The target was the inorganic triphosphatase YgiF from Burkholderiaceae, a protein with CYTH and CHAD domains, of which this sequence may cover only one: MADESINQSEEVLDALKGPIASFATETLRRRHKKLLKRGHGLAELDDETRHRARIAAKKLRYATEFFASLFERRAVKHYISALSDLKDDLGWRNDVVVASRLLRSLGETKPEAAAGAGFARGFLASRAADDRHPMKALWKTFSRLSVPQH

The site was a mostly helical surface with aromatic and aliphatic side chains, a patch of alanine and glycine, and scattered charges. The starting design, a 94-residue minibinder, met it with its first two helices: MTREQREERRAIERLHPILREGRRGARRGLRILDRLEDELGDTPSYRRARRAFEAAAAHFTTILPALREYVEPTDPDLLPLFDGDEDDAQEDLR

This is the structural model for those sequences.
């Protein structure tokens, strides 16, 4: 009885691995292609278009992490690492956009902070402009990768 | 809390250390100028540079506490990292 129950569970799980692996591979391929398309020319994209690339990177990372055990361990770890580095840089740039908007609002509502808020906005914009080279390198690293295999 | 509010808090939390780096740089500039005062303190270029670093340090000092209100403290021991005096750690200048 316990042996039959265990054997039946293993047989059902084994039968599901093929379709699940196929679905995972197709899902990753679709999202990888979408990210490559949205991130084309990343350093020259405006904020809205770059934000869309970040969303594509987020969705791809989530799907890859969800299915990670279905792929060769070293390849999937390398892929997730490169994708995470790219997504974090894109997130940082979105953070600058969000913080700049907040700083403007703060300066409008607190006159004594207006000069400091304007200065901080300029400082963050300058830092984002200076960091464009690392973004190009992270994109190049990711865009050379293929979707992980078995 | 709304999605927009969560994004704002995350952005502030991640960018606050960068703004502190800016204040640290301004303070380091003032320390360099202190070492040069005997030689160059009477020059117009020295006075302009000192005023610029003082203004930058003042701007960062004003805005950093105002932004702190957007980040909830999670551990009292982490508060110094957020608004600390670590800018006083020095660097060899030399």
């Amino acid at each position: 009885m316990a042996d039959e129950s265990i054997n039946q569970s293993e047989e059902v799980l084994d039968a599901l691995k093929g379709p699940i692996a196929s679905f995972a591979t197709e899902t990753l391929r679709r999202r990888h292609k979408k990210l490559l398309k949205r991130g084309h020319g990343l350093a020259e994209l405006d904020d809205e278009t770059r934000h869309r690339a970040r969303i594509a990177a987020k969705k791809l990372r989530y799907a890859t992490e969800f299915f990670a055990s279905l792929f060769e361990r070293r390849a999937v770890k390398h892929y997730i690492s490169a994708l995470s580095d790219l997504k974090d840089d894109l997130g940082w740039r979105n953070d600058v956009v969000v913080a700049s908007r907040l700083l403007r609002s703060l300066g409008e509502t607190k006159p004594e902070a207006a000069a400091g808020a304007g200065f901080a906005r300029g400082f963050l914009a300058s830092r984002a402009a200076d960091d464009r080279h690392p973004m190009k390198a992270l994109w190049k690293t990711f865009s050379r990768l293929s979707v992980p295999q078995h | 809390m709304t999605r927009e509010q969560r994004e704002e808090r995350r952005a502030i939390e991640r960018l606050h250390p960068i703004l502190r780096e800016g204040r640290r740089g301004a303070r380091r500039g003032l320390r360099i100028l202190d070492r040069l005062e005997d030689e160059l303190g009477d020059t117009p270029s020295y006075r302009r540079a000192r005023r610029a670093f003082e203004a930058a340090a003042a701007h960062f000092t004003t805005i950093l506490p105002a932004l702190r209100e957007y980040v909830e403290p999670t551990d009292p021991d982490l508060l110094p990292l957020f608004d600390g005096d670590e800018d006083d750690a020095q660097e060899d200048l030399r």

All structures and binding outcomes here were computed, and none was measured. Each design was compared with the reference, the best design up to that point. Below, residues numbered 92 or higher are the target's, and those with lower numbers are the binder's.

The first design was I63V/L67Y, on the binder's second helix. I63 had rested against the target's L103, G116, A117 and A120, and L67 against L103. The predicted result was essentially a tie, and the reference stayed. V63 kept only G116 and A117, while Y67 just grazed L106, so some contact here appeared dispensable.

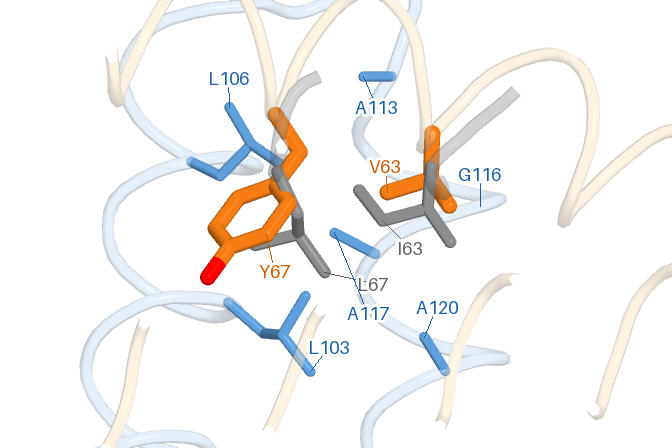
I63V/L67Y near the target's L103, L106, G116 and A117, with old side chains in gray, new ones in orange and target residues in blue. Dashes in these pictures mark polar contacts in a single prediction; the text counts only contacts that most of the models share.

E21V/I63G altered both helices. E21 had formed a salt bridge with R127, and I63 had lain between L103 and the alanine-glycine patch. A large predicted loss followed. The binder could not be placed reliably. Valine cannot pair with arginine, and glycine offers no side chain and tends to destabilize helices, so either swap could have been responsible.

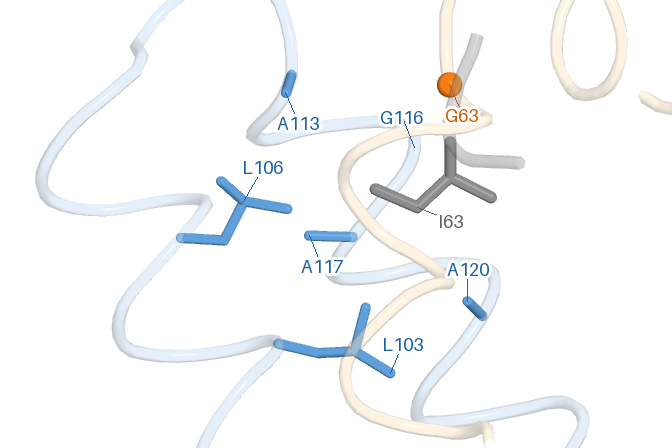
I63G laid onto the earlier pose, near the target's L103, G116, A117 and A120.

In L15Y/A56L, the first helix's L15 had touched W92, D95, V96 and L124, and the second helix's A56 had touched F119. This design was far inferior by the score. Its binding mode was uncertain. Tyrosine may have been too bulky and polar for the enclosed leucine position, though A56L could not be cleared.

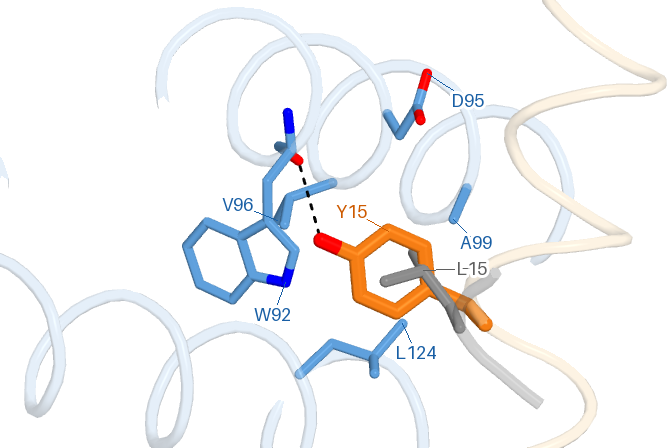
L15Y among the target's W92, D95, V96, A99 and L124.

L15E/E21Q/Y70I changed that same leucine, the partner of R127, and a tyrosine that had leaned on L102. The prediction was a large loss, with no dependable docking. Glutamate would have brought a negative charge into largely nonpolar surroundings beside D95, a plausible cost on top of giving up the salt bridge and the ring.

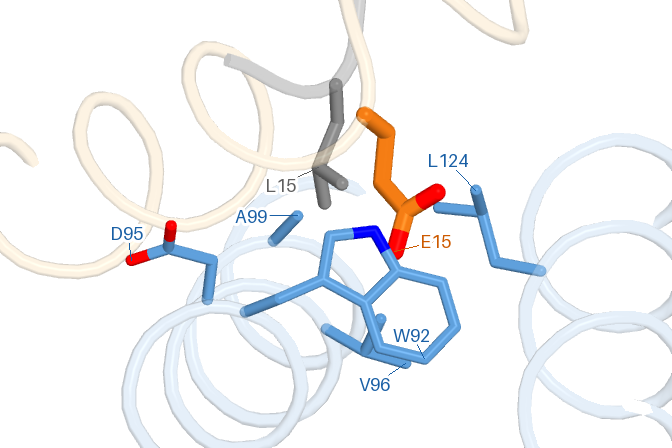
L15E laid onto the earlier pose, beside the target's W92, D95, V96 and L124.

L67Y/Y70F replaced the second-helix residues that had contacted L103 and L102, respectively. It was inferior by the score, and its placement was doubtful. Since L67Y had been tolerated alongside I63V, suspicion fell on Y70F, which removed a polar group, or on this particular pairing of rings.

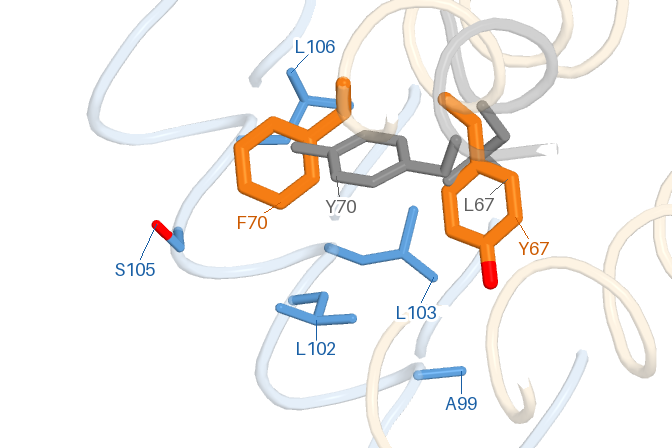
L67Y/Y70F near the target's L102, L103, S105 and L106.

Next came E8N/H59L. On the first helix E8 had lain against V98 and L102, and on the second H59 had covered A115, G116 and F119. The pair brought a predicted loss and left the pose unresolved. Asparagine has a shorter nonpolar stem than glutamate, and leucine lacks histidine's flat face, so both might have fitted less closely.

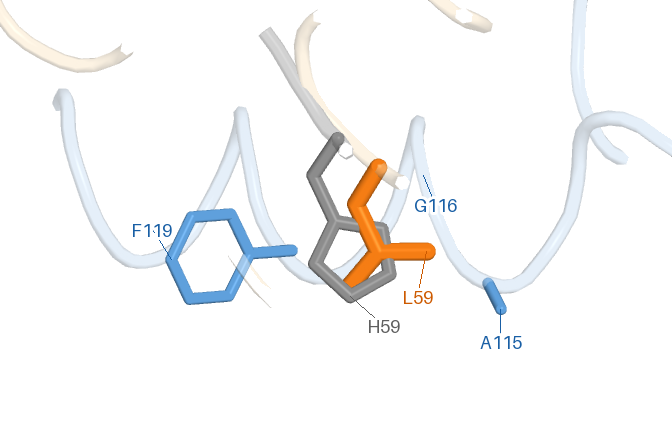
H59L beside the target's A115, G116 and F119.

A56F/I63V revisited the alanine beside F119 and the isoleucine spanning L103, G116, A117 and A120. The result was a predicted gain, and this design became the reference. F56 met F119, V63 retained G116 and A117, and the first helix's contacts shifted, with A11 reaching A99 and R14 reaching W92. Pairing two aromatic rings was an attractive explanation, especially as I63V had appeared in the earlier tie, but neither swap was tested alone.

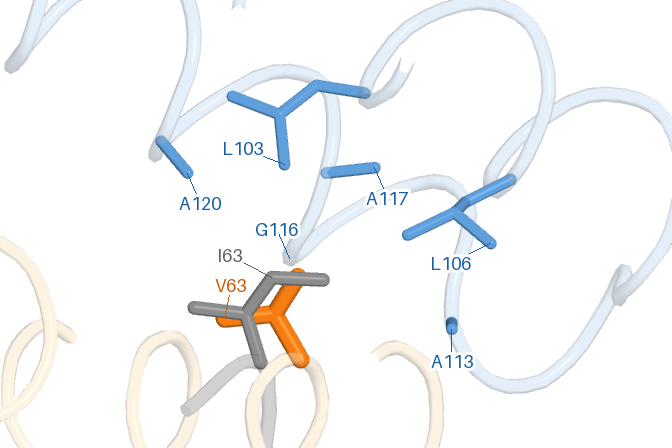
I63V near the target's L103, G116, A117 and A120.

In A11N/F60L, the first helix's A11 had nestled against D95, V98 and A99, and the second helix's F60 against F119 and F123. This fell far below the reference by the score, and no trustworthy complex emerged. Asparagine probably crowded a tight approach between helices, while leucine gave up a ring next to two target phenylalanines.

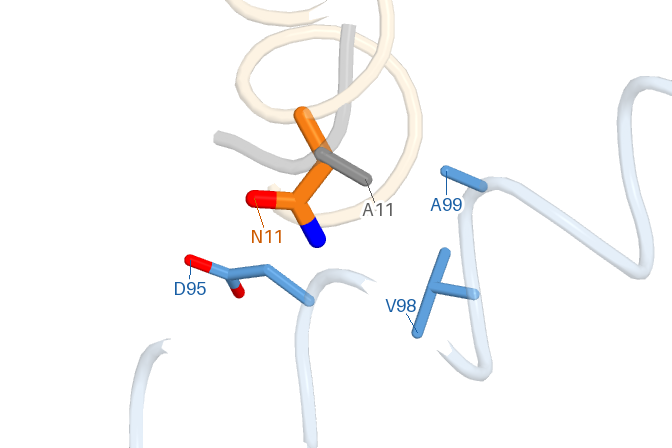
A11N laid onto the earlier pose, facing the target's D95, V98 and A99.

H59I/V63Y changed residues a helical turn apart: H59 over A115, G116 and F119, and V63 over G116 and A117. The predicted loss was large. With the arrangement uncertain, one could only infer that a tyrosine found too little room where the target's small residues let the helices come close.

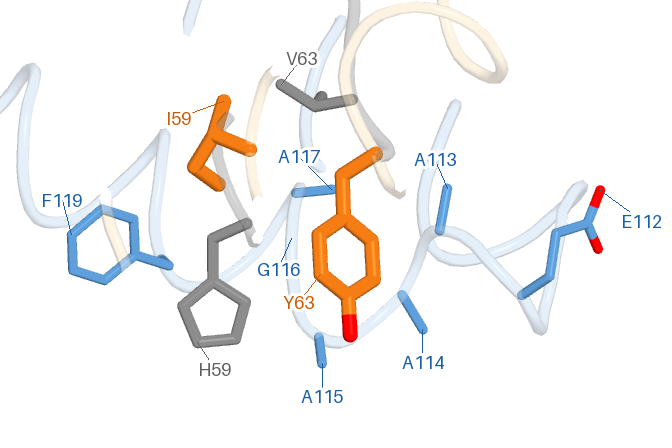
H59I/V63Y laid onto the earlier pose, along the target's A115, G116, A117 and F119.

E8I/G22Y/V63L followed. E8 had only brushed V98 and L102, the first helix's G22 had skimmed F123, and V63 had sat on G116 and A117. By the score, the design was much inferior. I8 contacted V98, Y22 contacted F123, and L63 reached L103 and A117, but F60 lost F123. The new tyrosine may have displaced F60, trading an established contact for a less useful one.

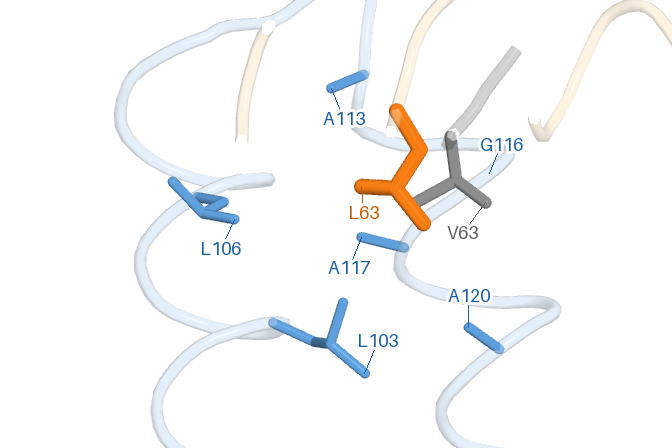
V63L near the target's L103, G116, A117 and A120.

R10T/F56Y exchanged a first-helix arginine that had lightly touched D95 and the phenylalanine against F119. A large predicted loss resulted. T10 made no consistent contact, Y56 still met F119, and the A11–A99 and R14–W92 contacts disappeared. Removing a positive charge near D95 or adding a hydroxyl among nonpolar rings could each have hurt.

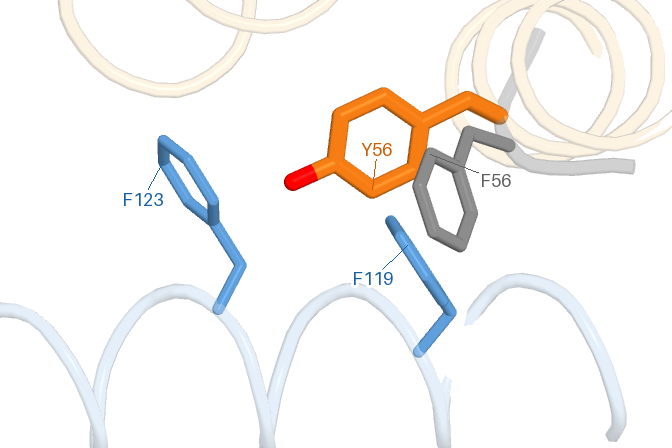
F56Y beside the target's F119 and F123.

L19A/Y70V/E86F spanned three helices. L19 had been in slight contact with A120, Y70 had rested on L102 and L106, and E86 had no regular target partner. The design was far inferior by the score and lacked a credible pose. Valine probably covered the two leucines poorly, and shrinking L19 may have loosened the binder's own core.

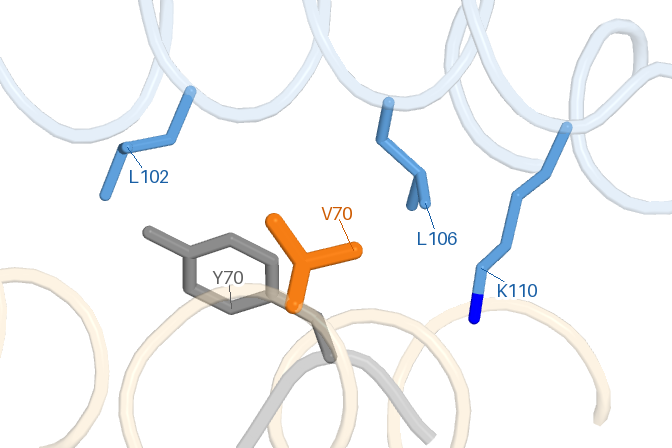
Y70V near the target's L102, L106 and K110.

R14T/E69D/Y70H touched both ends of the interface. R14 had contacted W92 and formed a salt bridge with D95, E69 had paired with K110, and Y70 had covered L102 and L106. This design was superior by the score and became the reference. T14 stayed against W92 and hydrogen-bonded to D95, H70 kept both leucines, and D69 hardly reached K110. Elsewhere, E21 regained its salt bridge with R127, and V63 met A120. Shorter side chains may have let the helices settle better, though the credit could not be divided.

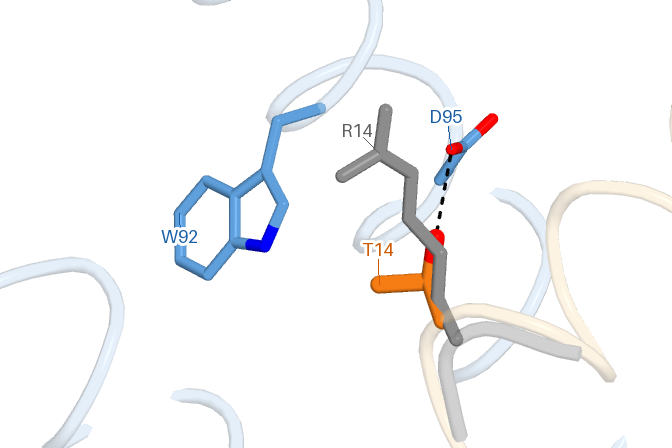
R14T beside the target's W92 and D95.

R3M/R68L replaced two arginines, one on each interface helix, neither in sustained contact with the target. A predicted gain made this the reference. M3 and L68 made no steady contact either. However, L67 picked up L103, D69 paired with K110, and H70 hydrogen-bonded to S105, while V63 lost G116 and A117 and H70 lost L102. Any effect was presumably indirect, since the swapped residues' own contacts did not explain it.

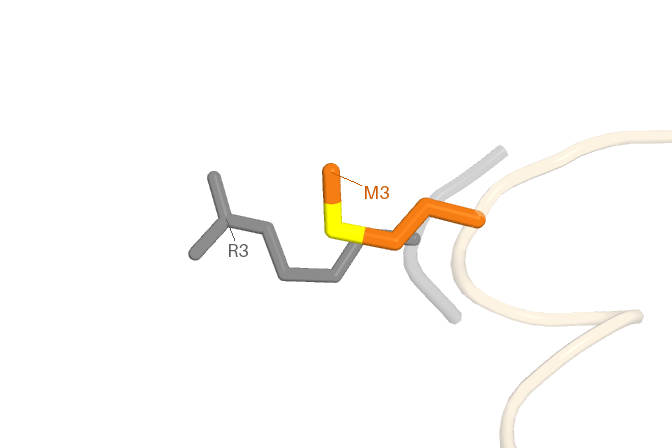
R3M, with no target residue close enough to be drawn.

A11K/A66Y enlarged two alanines, A11 against D95, V98 and A99, and the second helix's A66 at the fringe of L106. The outcome was a large predicted loss, without a reliable placement. Lysine might have been expected to suit D95, but room at these positions probably mattered more than charge.

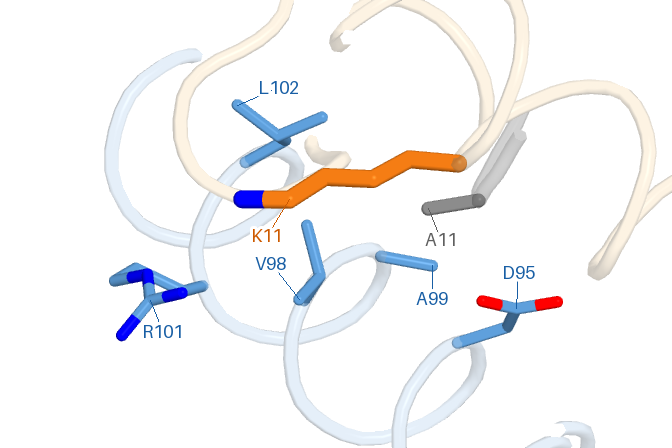
A11K laid onto the earlier pose, near the target's D95, V98, A99 and L102.

A11E/F56W put an acid in place of that same A11 and a larger ring where F56 had met F119. It was heavily inferior by the score, and its docking was unsettled. Neutral, positive and negative replacements for A11 had now all appeared in losses. That suggested a size limit, although each came with a second swap.

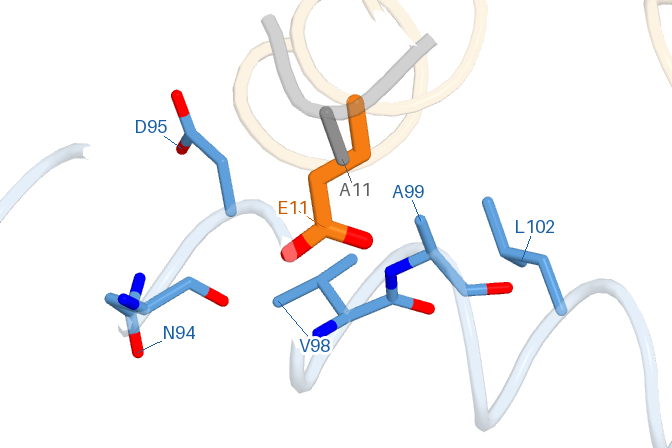
A11E laid onto the earlier pose, near the target's D95, V98 and A99.

In E8W/A66L, E8 had lain on L102 and A66 had just reached L106. Here the prediction was a large loss. W8 kept L102, and L66 contacted L106 and A113, but the D69–K110 salt bridge, H70's hydrogen bond to the L106 backbone and V71's contact with L102 all vanished. The added bulk may have levered the end of the second helix away.

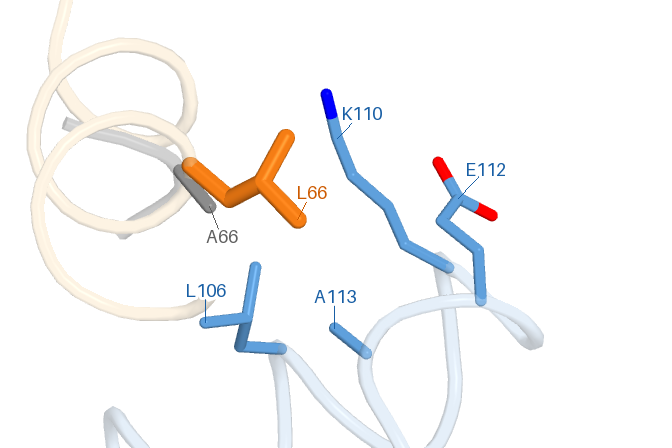
A66L among the target's L106, K110, E112 and A113.

L15K/F56Y changed the leucine that now sat against A99 and L124, and the phenylalanine against F119. The design proved far inferior by the score, with no convincing pose. Burying lysine's charge was probably costly, though F56Y had also figured in an earlier loss.

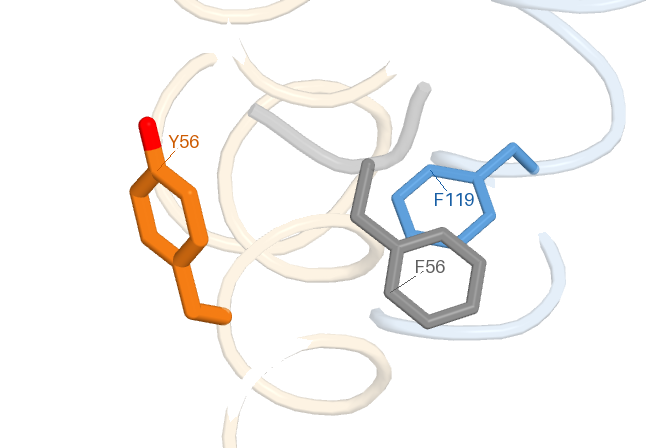
F56Y laid onto the earlier pose, next to the target's F119.

The best design overall was the one produced by R3M/R68L, which carried forward A56F/I63V and R14T/E69D/Y70H. It was far superior to the start by the score, and its interface was predicted with confidence: MTMEQREERRAIETLHPILREGRRGARRGLRILDRLEDELGDTPSYRRARRAFEAFAAHFTTVLPALLDHVEPTDPDLLPLFDGDEDDAQEDLR

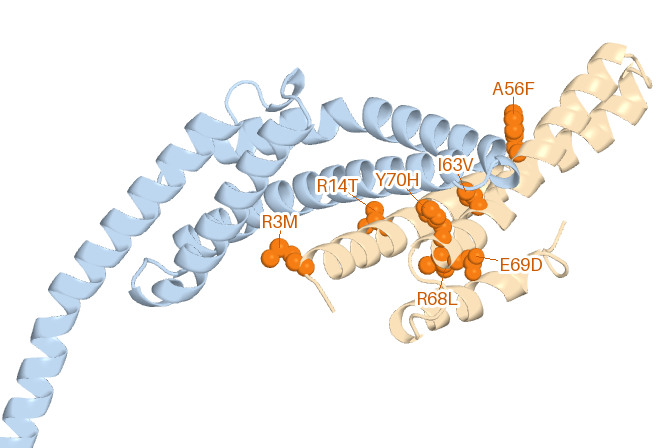
The whole final complex, with the target in pale blue, the binder in pale orange and side chains that differ from the start as orange spheres.

For this target, the predictions favored two closely fitted helices with a nonpolar center. On the binder's first helix, that meant a small A11 against D95, V98 and A99, and aliphatic side chains at I12 against L102, L15 against A99 and L124, and I18 against W92, F123 and L124. On the second, it meant phenylalanines at 56 and 60 against the target's F119 and F123 patch, the flat H59 over A115 and G116, valine or isoleucine at 63, and L67 among L102, L103 and L106.

Around that center, the predictions favored polar partners: T14 for D95, E21 for R127, D69 for K110, and a polar ring at 70 that could lie on L106 and hydrogen-bond to S105. They disfavored designs with larger residues at 11 or 66, charge or tyrosine at 15, tyrosine or tryptophan in place of F56, glycine, leucine or tyrosine at 63, or a purely nonpolar residue at 70. Because every design combined swaps, these preferences remained inferences about individual positions.